Mutating a minibinder against a Pseudomonas GST N-terminal domain-containing protein

Target sequence: MATMTLFHSPLSPFVRKVMVVLHETAQLERVKLQPVNISPVSGDPQLNQDNPIGKIPALRLDDGTVLHDSRVICEYLDQQHVGLPLLPREGSARWRRLTLVSQADAIMDAAVSSRYESFLRPEDKRWDGWLQAQGDKIRRSLANLEQEHLPELDVRVRPGGNWRGVCVGVSGFASAGVWLA

Starting minibinder: MSETQRRFIIQFLAMLLDFLYGGYIDPDDEENKKDKKDLIEALKRAREDGDVGALRRAFKLTMKAVDKYFYER

Predicted structure:
Amino acid sequence: MATMTLFHSPLSPFVRKVMVVLHETAQLERVKLQPVNISPVSGDPQLNQDNPIGKIPALRLDDGTVLHDSRVICEYLDQQHVGLPLLPREGSARWRRLTLVSQADAIMDAAVSSRYESFLRPEDKRWDGWLQAQGDKIRRSLANLEQEHLPELDVRVRPGGNWRGVCVGVSGFASAGVWLA
Amino acid sequence: MSETQRRFIIQFLAMLLDFLYGGYIDPDDEENKKDKKDLIEALKRAREDGDVGALRRAFKLTMKAVDKYFYER
Repeated sequence: MATMTLFHSPLSPFVRKVMVVLHETAQLERVKLQPVNISPVSGDPQLNQDNPIGKIPALRLDDGTVLHDSRVICEYLDQQHVGLPLLPREGSARWRRLTLVSQADAIMDAAVSSRYESFLRPEDKRWDGWLQAQGDKIRRSLANLEQEHLPELDVRVRPGGNWRGVCVGVSGFASAGVWLA
Repeated sequence: MSETQRRFIIQFLAMLLDFLYGGYIDPDDEENKKDKKDLIEALKRAREDGDVGALRRAFKLTMKAVDKYFYER
């Protein structure tokens, strides 16, 4: 039975982050999806009443409380299930994971704002230097993510033959617009 | 790397892939088609097989797409 409402667009990567959490924690049935069609220059009056910054995702709880942004929503949902937490609950591991999430979100912010500059900003008002700076931030941050979080690999080592068949049947990449765990 | 951390990074790269290849990267260019296909396959192997090498390949291909999106405009 749905007791919460999520302002939703399948095109929003931050909404997709919430959807992944709902799937991973088996909470999809608790949430009714309310579709909206917004951009930085085209809002939704009902969404604006609930989240004055006018962004998605926004999650309305059954008591009328509205949570935003995706980080707040994901942390709330991670505390609403009985399984192992997706975020560590305490200690340095928690702060490192939150920083990783913050860095990923910042990369997506740079990417989304660059798309708006490229496709929504009138062509004669686009600023190539600003776009290049966003690309630089994304490059540096992706390199840092790889360096900090992946174990070192010998570049001549290939994935072994014993990797086949470990995980079959998951099709989270089947659709360009839908990414599920 | 923990399982949840690995899954988060894979999901993040998948979302970024969808964004990058939905924009300025020419979808009719054969190199771009191959790179997109290889990135999707690398992310799939990283998720399904726990293959760290595939995840590193996904980062490399993501960086190449970032360069195309921002540098080759």

All structures and binding changes described here were predicted by computation, and none was measured.

The first design, F59D+Y69F, greatly reduced predicted binding. Phe59, in the binder's third helix, had packed against the target's Leu145, Glu146 and Leu150. Aspartate kept only the Leu150 contact and put a negative charge beside Glu146. Position 69 barely reached the target to begin with, so the lost packing and charge repulsion at 59 were the likelier causes.

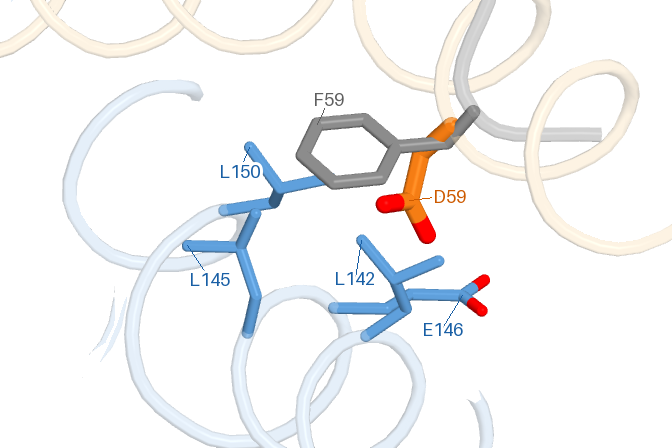
F59D near Leu145, Glu146 and Leu150, with the old side chain gray, the new one orange and target residues blue. Here and below, any dashes link polar atoms that lie close in one sampled model; the text counts only contacts that most of the models share.

With L13N+F59G, predicted binding fell far below that of the parent, the best design so far. Leu13, in the first helix, had only grazed the target, as did its replacement. Glycine removed the ring at 59 and the binder shifted. Since no charge was added, lost hydrophobic packing could explain both this result and the previous one, though neither design isolated it.

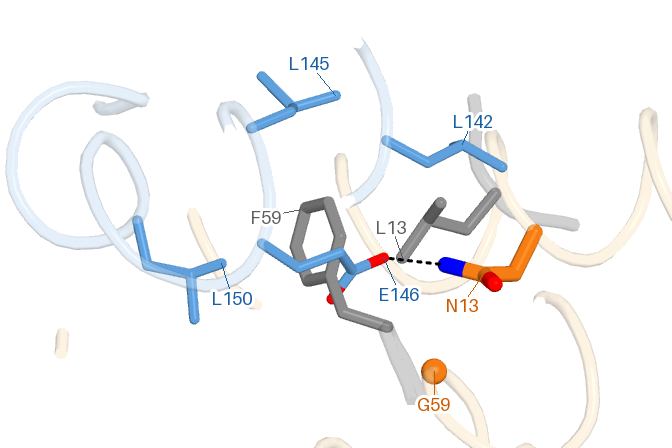
L13N+F59G beside the target's Leu142, Leu145, Glu146 and Leu150.

F19R+R73L left predicted binding unchanged. In the first helix, Phe19 had packed against the target's Ala111, Val112 and Arg115. Arginine lay against Pro13, Met108 and Val112 and hydrogen-bonded to the Leu11 backbone, perhaps offsetting its unfavorable closeness to Arg115. At the binder's tail, Leu73 reached the target's Ser114.

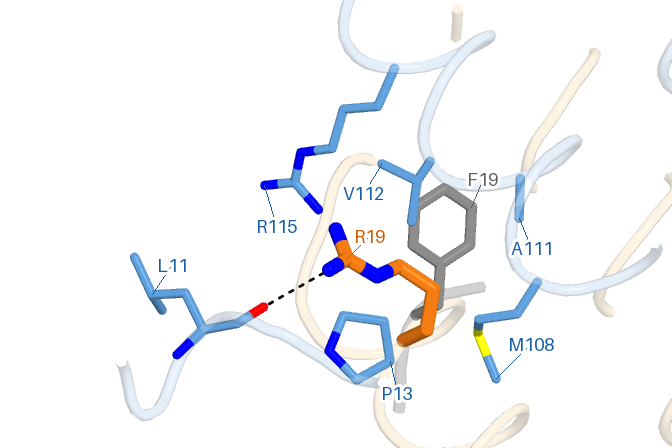
F19R among the target's Leu11, Pro13, Met108, Ala111, Val112 and Arg115.

G23D+Y69H also made no appreciable difference to predicted binding. Where the first helix's Gly23 had barely met the target, aspartate formed a salt bridge with Arg115 and packed against Phe119. His69 made no lasting contact. Exposed salt bridges often add little, because both charges are already well solvated by water.

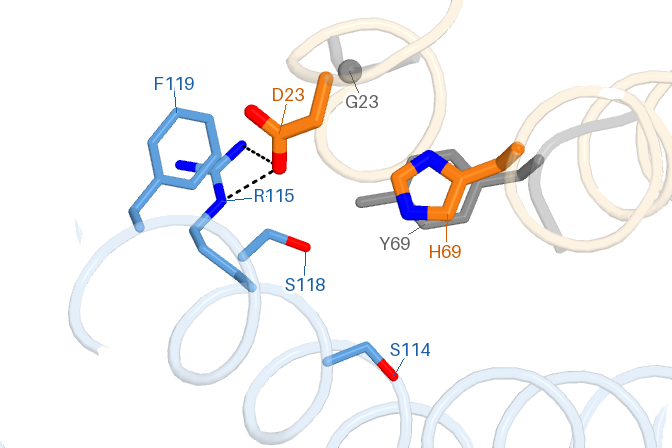
G23D+Y69H with the target's Ser114, Arg115, Ser118 and Phe119.

Predicted binding improved with F12L+D49W, which became the parent. Leucine, in the first helix, kept Phe12's contacts with the target's Ala104, Ile107 and Met108 but gave up Leu142 and Leu145. The binder's Met15 now reached Met108, and its Phe59 reached Leu142. Position 49, in the second helix, had no steady contact before or after. The smaller side chain at 12 may have let its neighbors settle, but the contacts did not establish which mutation helped.

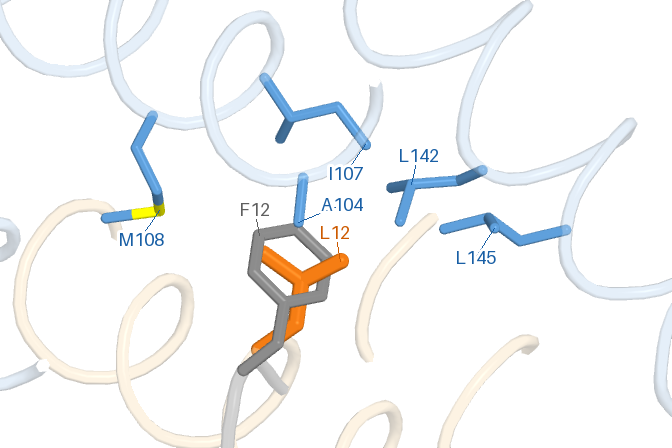
F12L beside the target's Ala104, Ile107, Met108, Leu142 and Leu145.

G23L+Y24F greatly improved predicted binding and was carried forward. Leu23 packed against the target's Ala111 and Arg115, and its backbone hydrogen-bonded to Arg115. Tyr24 had hydrogen-bonded to Ser118 and touched Phe119, whereas phenylalanine, lacking the hydroxyl, lay against Ala111, Arg115 and Ile138. The binder also moved: its Thr4 and Gln5 met the target loop spanning Leu84 to Pro88, while Phe8 left Leu100, Val101 and Ala104. Together, the two nonpolar side chains probably favored this new placement by covering hydrophobic surface, including the stem of Arg115.

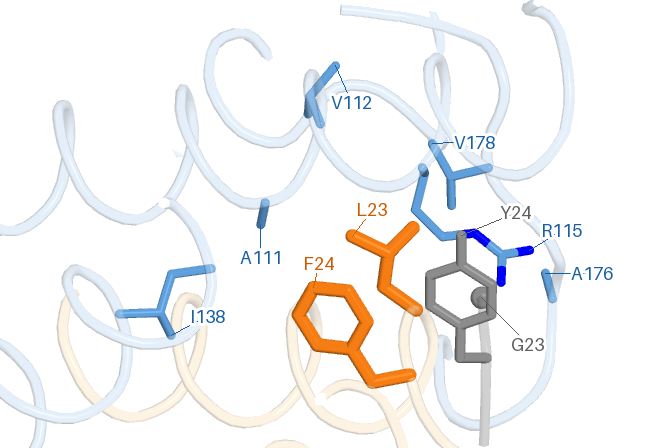
G23L+Y24F near the target's Ala111, Val112, Arg115 and Ile138, with the old binder laid onto the new pose.

R6N+E48L had no clear effect on predicted binding. In the first helix, asparagine exchanged Arg6's hydrogen bond to the target's Leu153 backbone for one to Arg97, while still touching Leu153 and Val155. The trade appeared even. Position 48 stayed at the fringe of the interface.

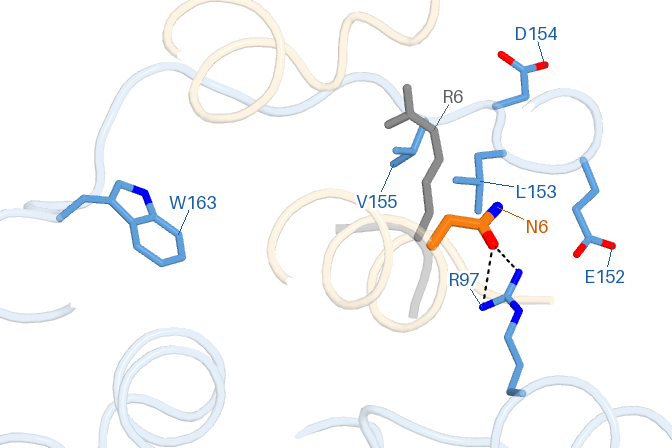
R6N with the target's Arg97, Leu153, Val155 and nearby residues.

For M63L+Y71K, both in the third helix, predicted binding was unchanged. Met63 had contacted the target's Leu142 and Ala143, and the similarly nonpolar leucine contacted Arg139 and Leu142. Lysine lost Tyr71's hydrogen bonds to Asp136 and its packing against Arg139, suggesting that these contacts near the helix end were dispensable.

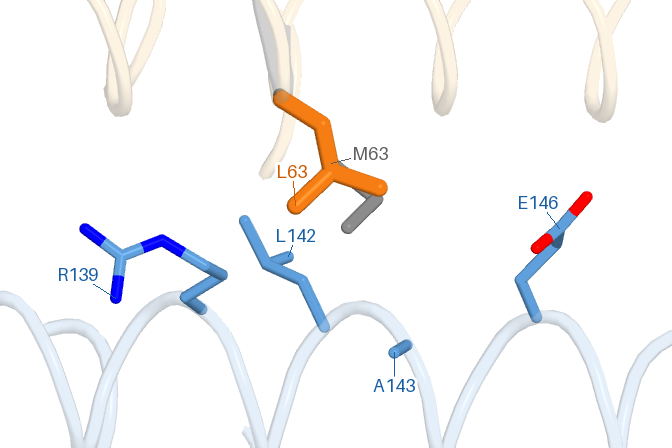
M63L beside the target's Arg139, Leu142, Ala143 and Glu146.

Predicted binding held level with I9V+L13A, which shortened two side chains in the first helix. Valine retained Ile9's contact with the target's Leu153 but no longer reached Arg97 or Leu100. Alanine gave up only glancing contacts. A new salt bridge between the binder's Lys60 and the target's Glu146 may have provided some compensation.

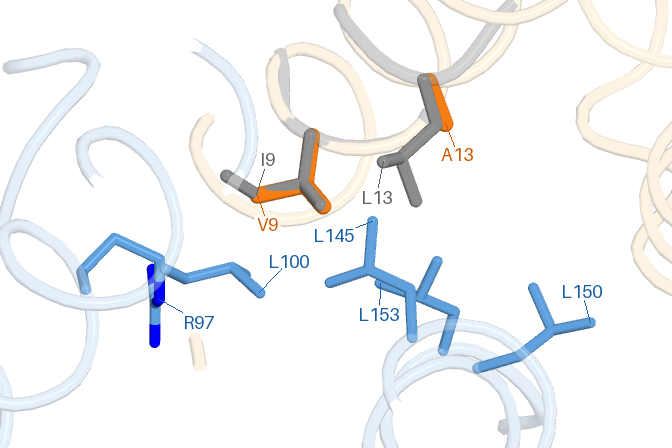
I9V+L13A near the target's Arg97, Leu100, Leu145, Leu150 and Leu153.

L23G+M63I sharply reduced predicted binding. Glycine lost Leu23's packing against the target's Ala111 and Arg115, along with the backbone hydrogen bond. The binder shifted, leaving the Leu84 to Pro88 loop and regaining some of its starting contacts. Ile63 touched Arg139 and Leu142, just as the tolerated Leu63 had. This pointed to the loss of Leu23, although isoleucine's poorer fit to a helix could have contributed.

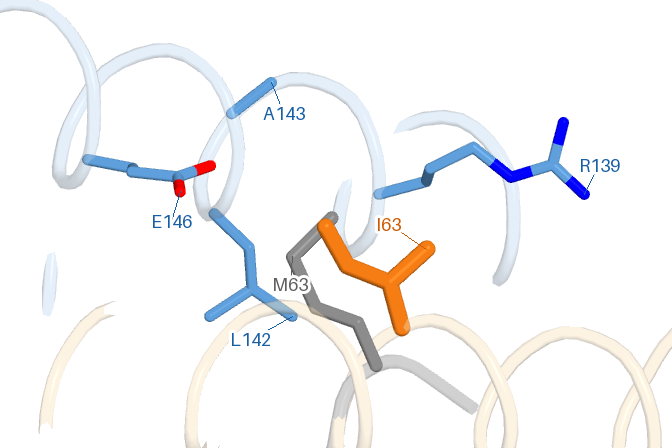
M63I with the target's Arg139, Leu142, Ala143 and Glu146.

Q11E+V52I produced essentially no change in predicted binding. Like Gln11, Glu11 lay against the target's Glu24, now pairing like charges, while the binder's Asp18 gained a salt bridge with the target's Arg16. In the third helix, isoleucine touched the same Leu150, Leu153 and Asp154 as Val52, so its extra carbon apparently added little.

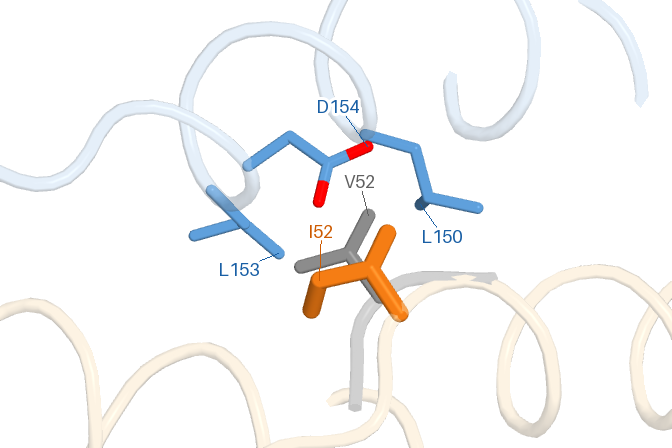
V52I beside the target's Leu150, Leu153 and Asp154.

I10V+F24M matched the parent in predicted binding. Valine kept Ile10's contact with the target's Trp163 but lost Leu153. Methionine kept Phe24's contact with Ala111 but lost Arg115 and Ile138. With Leu23 present, a nonpolar side chain at 24 seemed sufficient even without a ring.

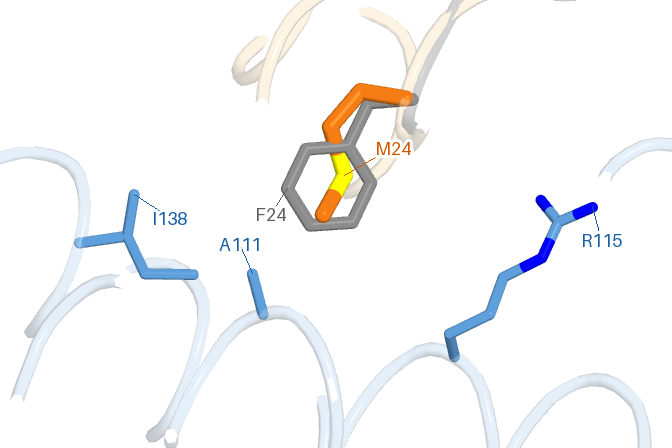
F24M with the target's Ala111, Arg115 and Ile138.

A46S+R47K, in the second helix, left predicted binding where it was. Alanine and serine both merely brushed the target's Trp163. Lysine preserved Arg47's charge but lost its packing against Cys167, a peripheral contact that seemed to matter little.

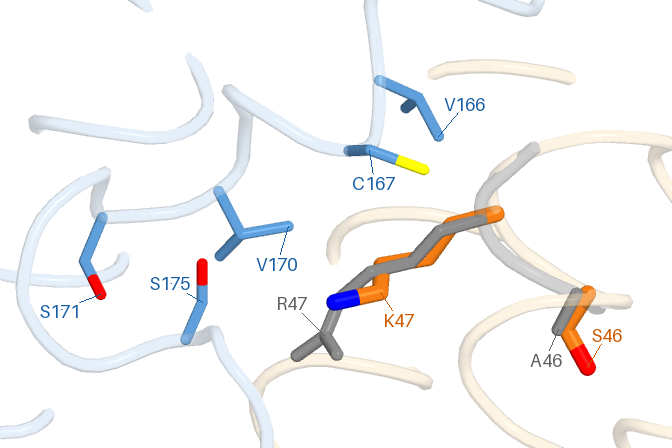
A46S+R47K near the target's Val166, Cys167, Val170, Ser171 and Ser175.

Q5E+F19Q caused a large reduction in predicted binding. Gln5 had rested on the target's Pro88, whereas glutamate formed salt bridges with Arg96 and Arg97 and touched Leu100. Gln19 kept Phe19's contact with Pro13 and gained Ala111 and a backbone hydrogen bond to Arg115, but lost Val112 and Phe173. The binder shifted, and its Thr4 left Leu84 and Leu86. Either mutation may have disturbed the parent's placement. The ring at 19 was not necessarily the cause, since a design with arginine there had been tolerated in the earlier pose.

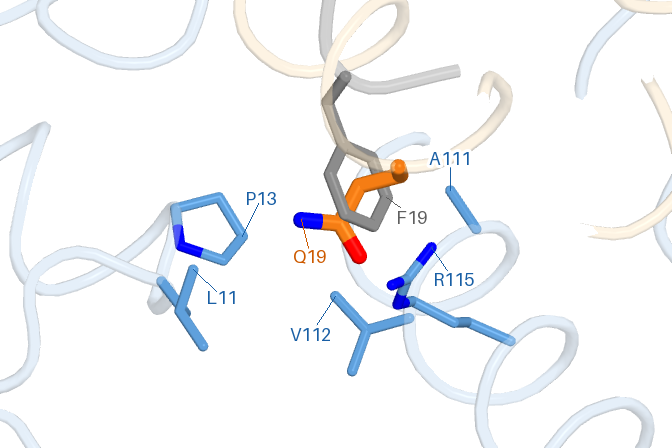
F19Q near the target's Leu11, Pro13, Ala111, Val112 and Arg115, with the old binder laid onto the new pose.

With R6M+K36R, predicted binding was unchanged. Methionine still touched the target's Leu153 but lacked Arg6's hydrogen bond and its Val155 contact. Arg36, in the second helix, only grazed Ala174, while the binder's Asp18 gained hydrogen bonds to the backbone of Phe173 and Ala174. As with asparagine at 6, the arginine appeared replaceable.

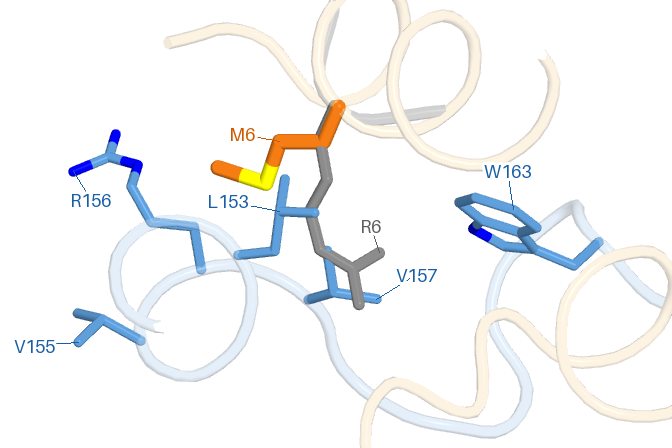
R6M with the target's Leu153, Val155, Trp163 and nearby residues.

R7Y+R47Q neither improved nor reduced predicted binding appreciably. In the first helix, tyrosine lost Arg7's salt bridge with the target's Glu24 and its Trp163 contact, packing instead against Glu24 and Arg158. Gln47 kept the Cys167 contact. The binder's Trp49 gained contacts with Val157 and the Arg158 backbone, which may have balanced the losses.

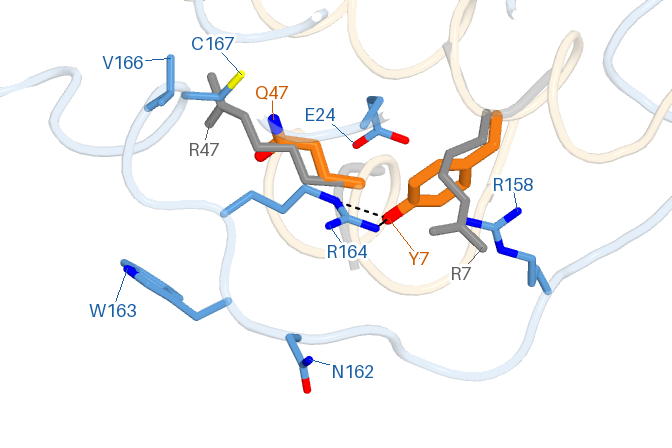
R7Y+R47Q near the target's Glu24, Arg158, Trp163 and Cys167.

The best design overall carried F12L+G23L+Y24F+D49W. Its modelled interface was confident, and its predicted binding was greatly improved over the start.

Final minibinder: MSETQRRFIIQLLAMLLDFLYGLFIDPDDEENKKDKKDLIEALKRAREWGDVGALRRAFKLTMKAVDKYFYER

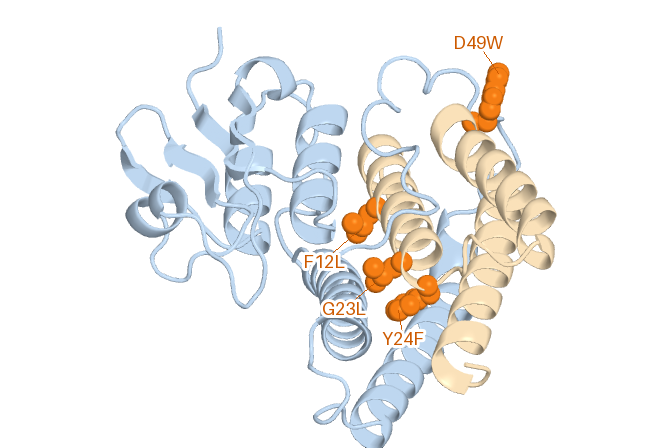
The final complex, with the target pale blue, the binder pale orange and the side chains that differ from the start as orange spheres.

Against this target, the predictions favored nonpolar packing by the binder's first and third helices. The strongest evidence supported leucine at 23 against the target's Ala111 and Arg115, and phenylalanine at 59 against Leu142, Leu145, Glu146 and Leu150. Phenylalanine or methionine suited 24, and methionine or leucine suited 63. Leu12 and Trp49 were favored as a pair, while Gln5 and Phe19 were best kept because replacing them together was costly. The binder's Phe8, Met15, Leu16 and Phe70 also packed broadly, but were never varied.

Designs to avoid, by these predictions, were those with glycine or aspartate at 59, glycine at 23 in the final pose, or Q5E+F19Q. Polar contacts at 6, 7 and 71 appeared replaceable, and no design that added a salt bridge through a mutated residue improved predicted binding. Because mutations always came in pairs, the share of each position remained an inference.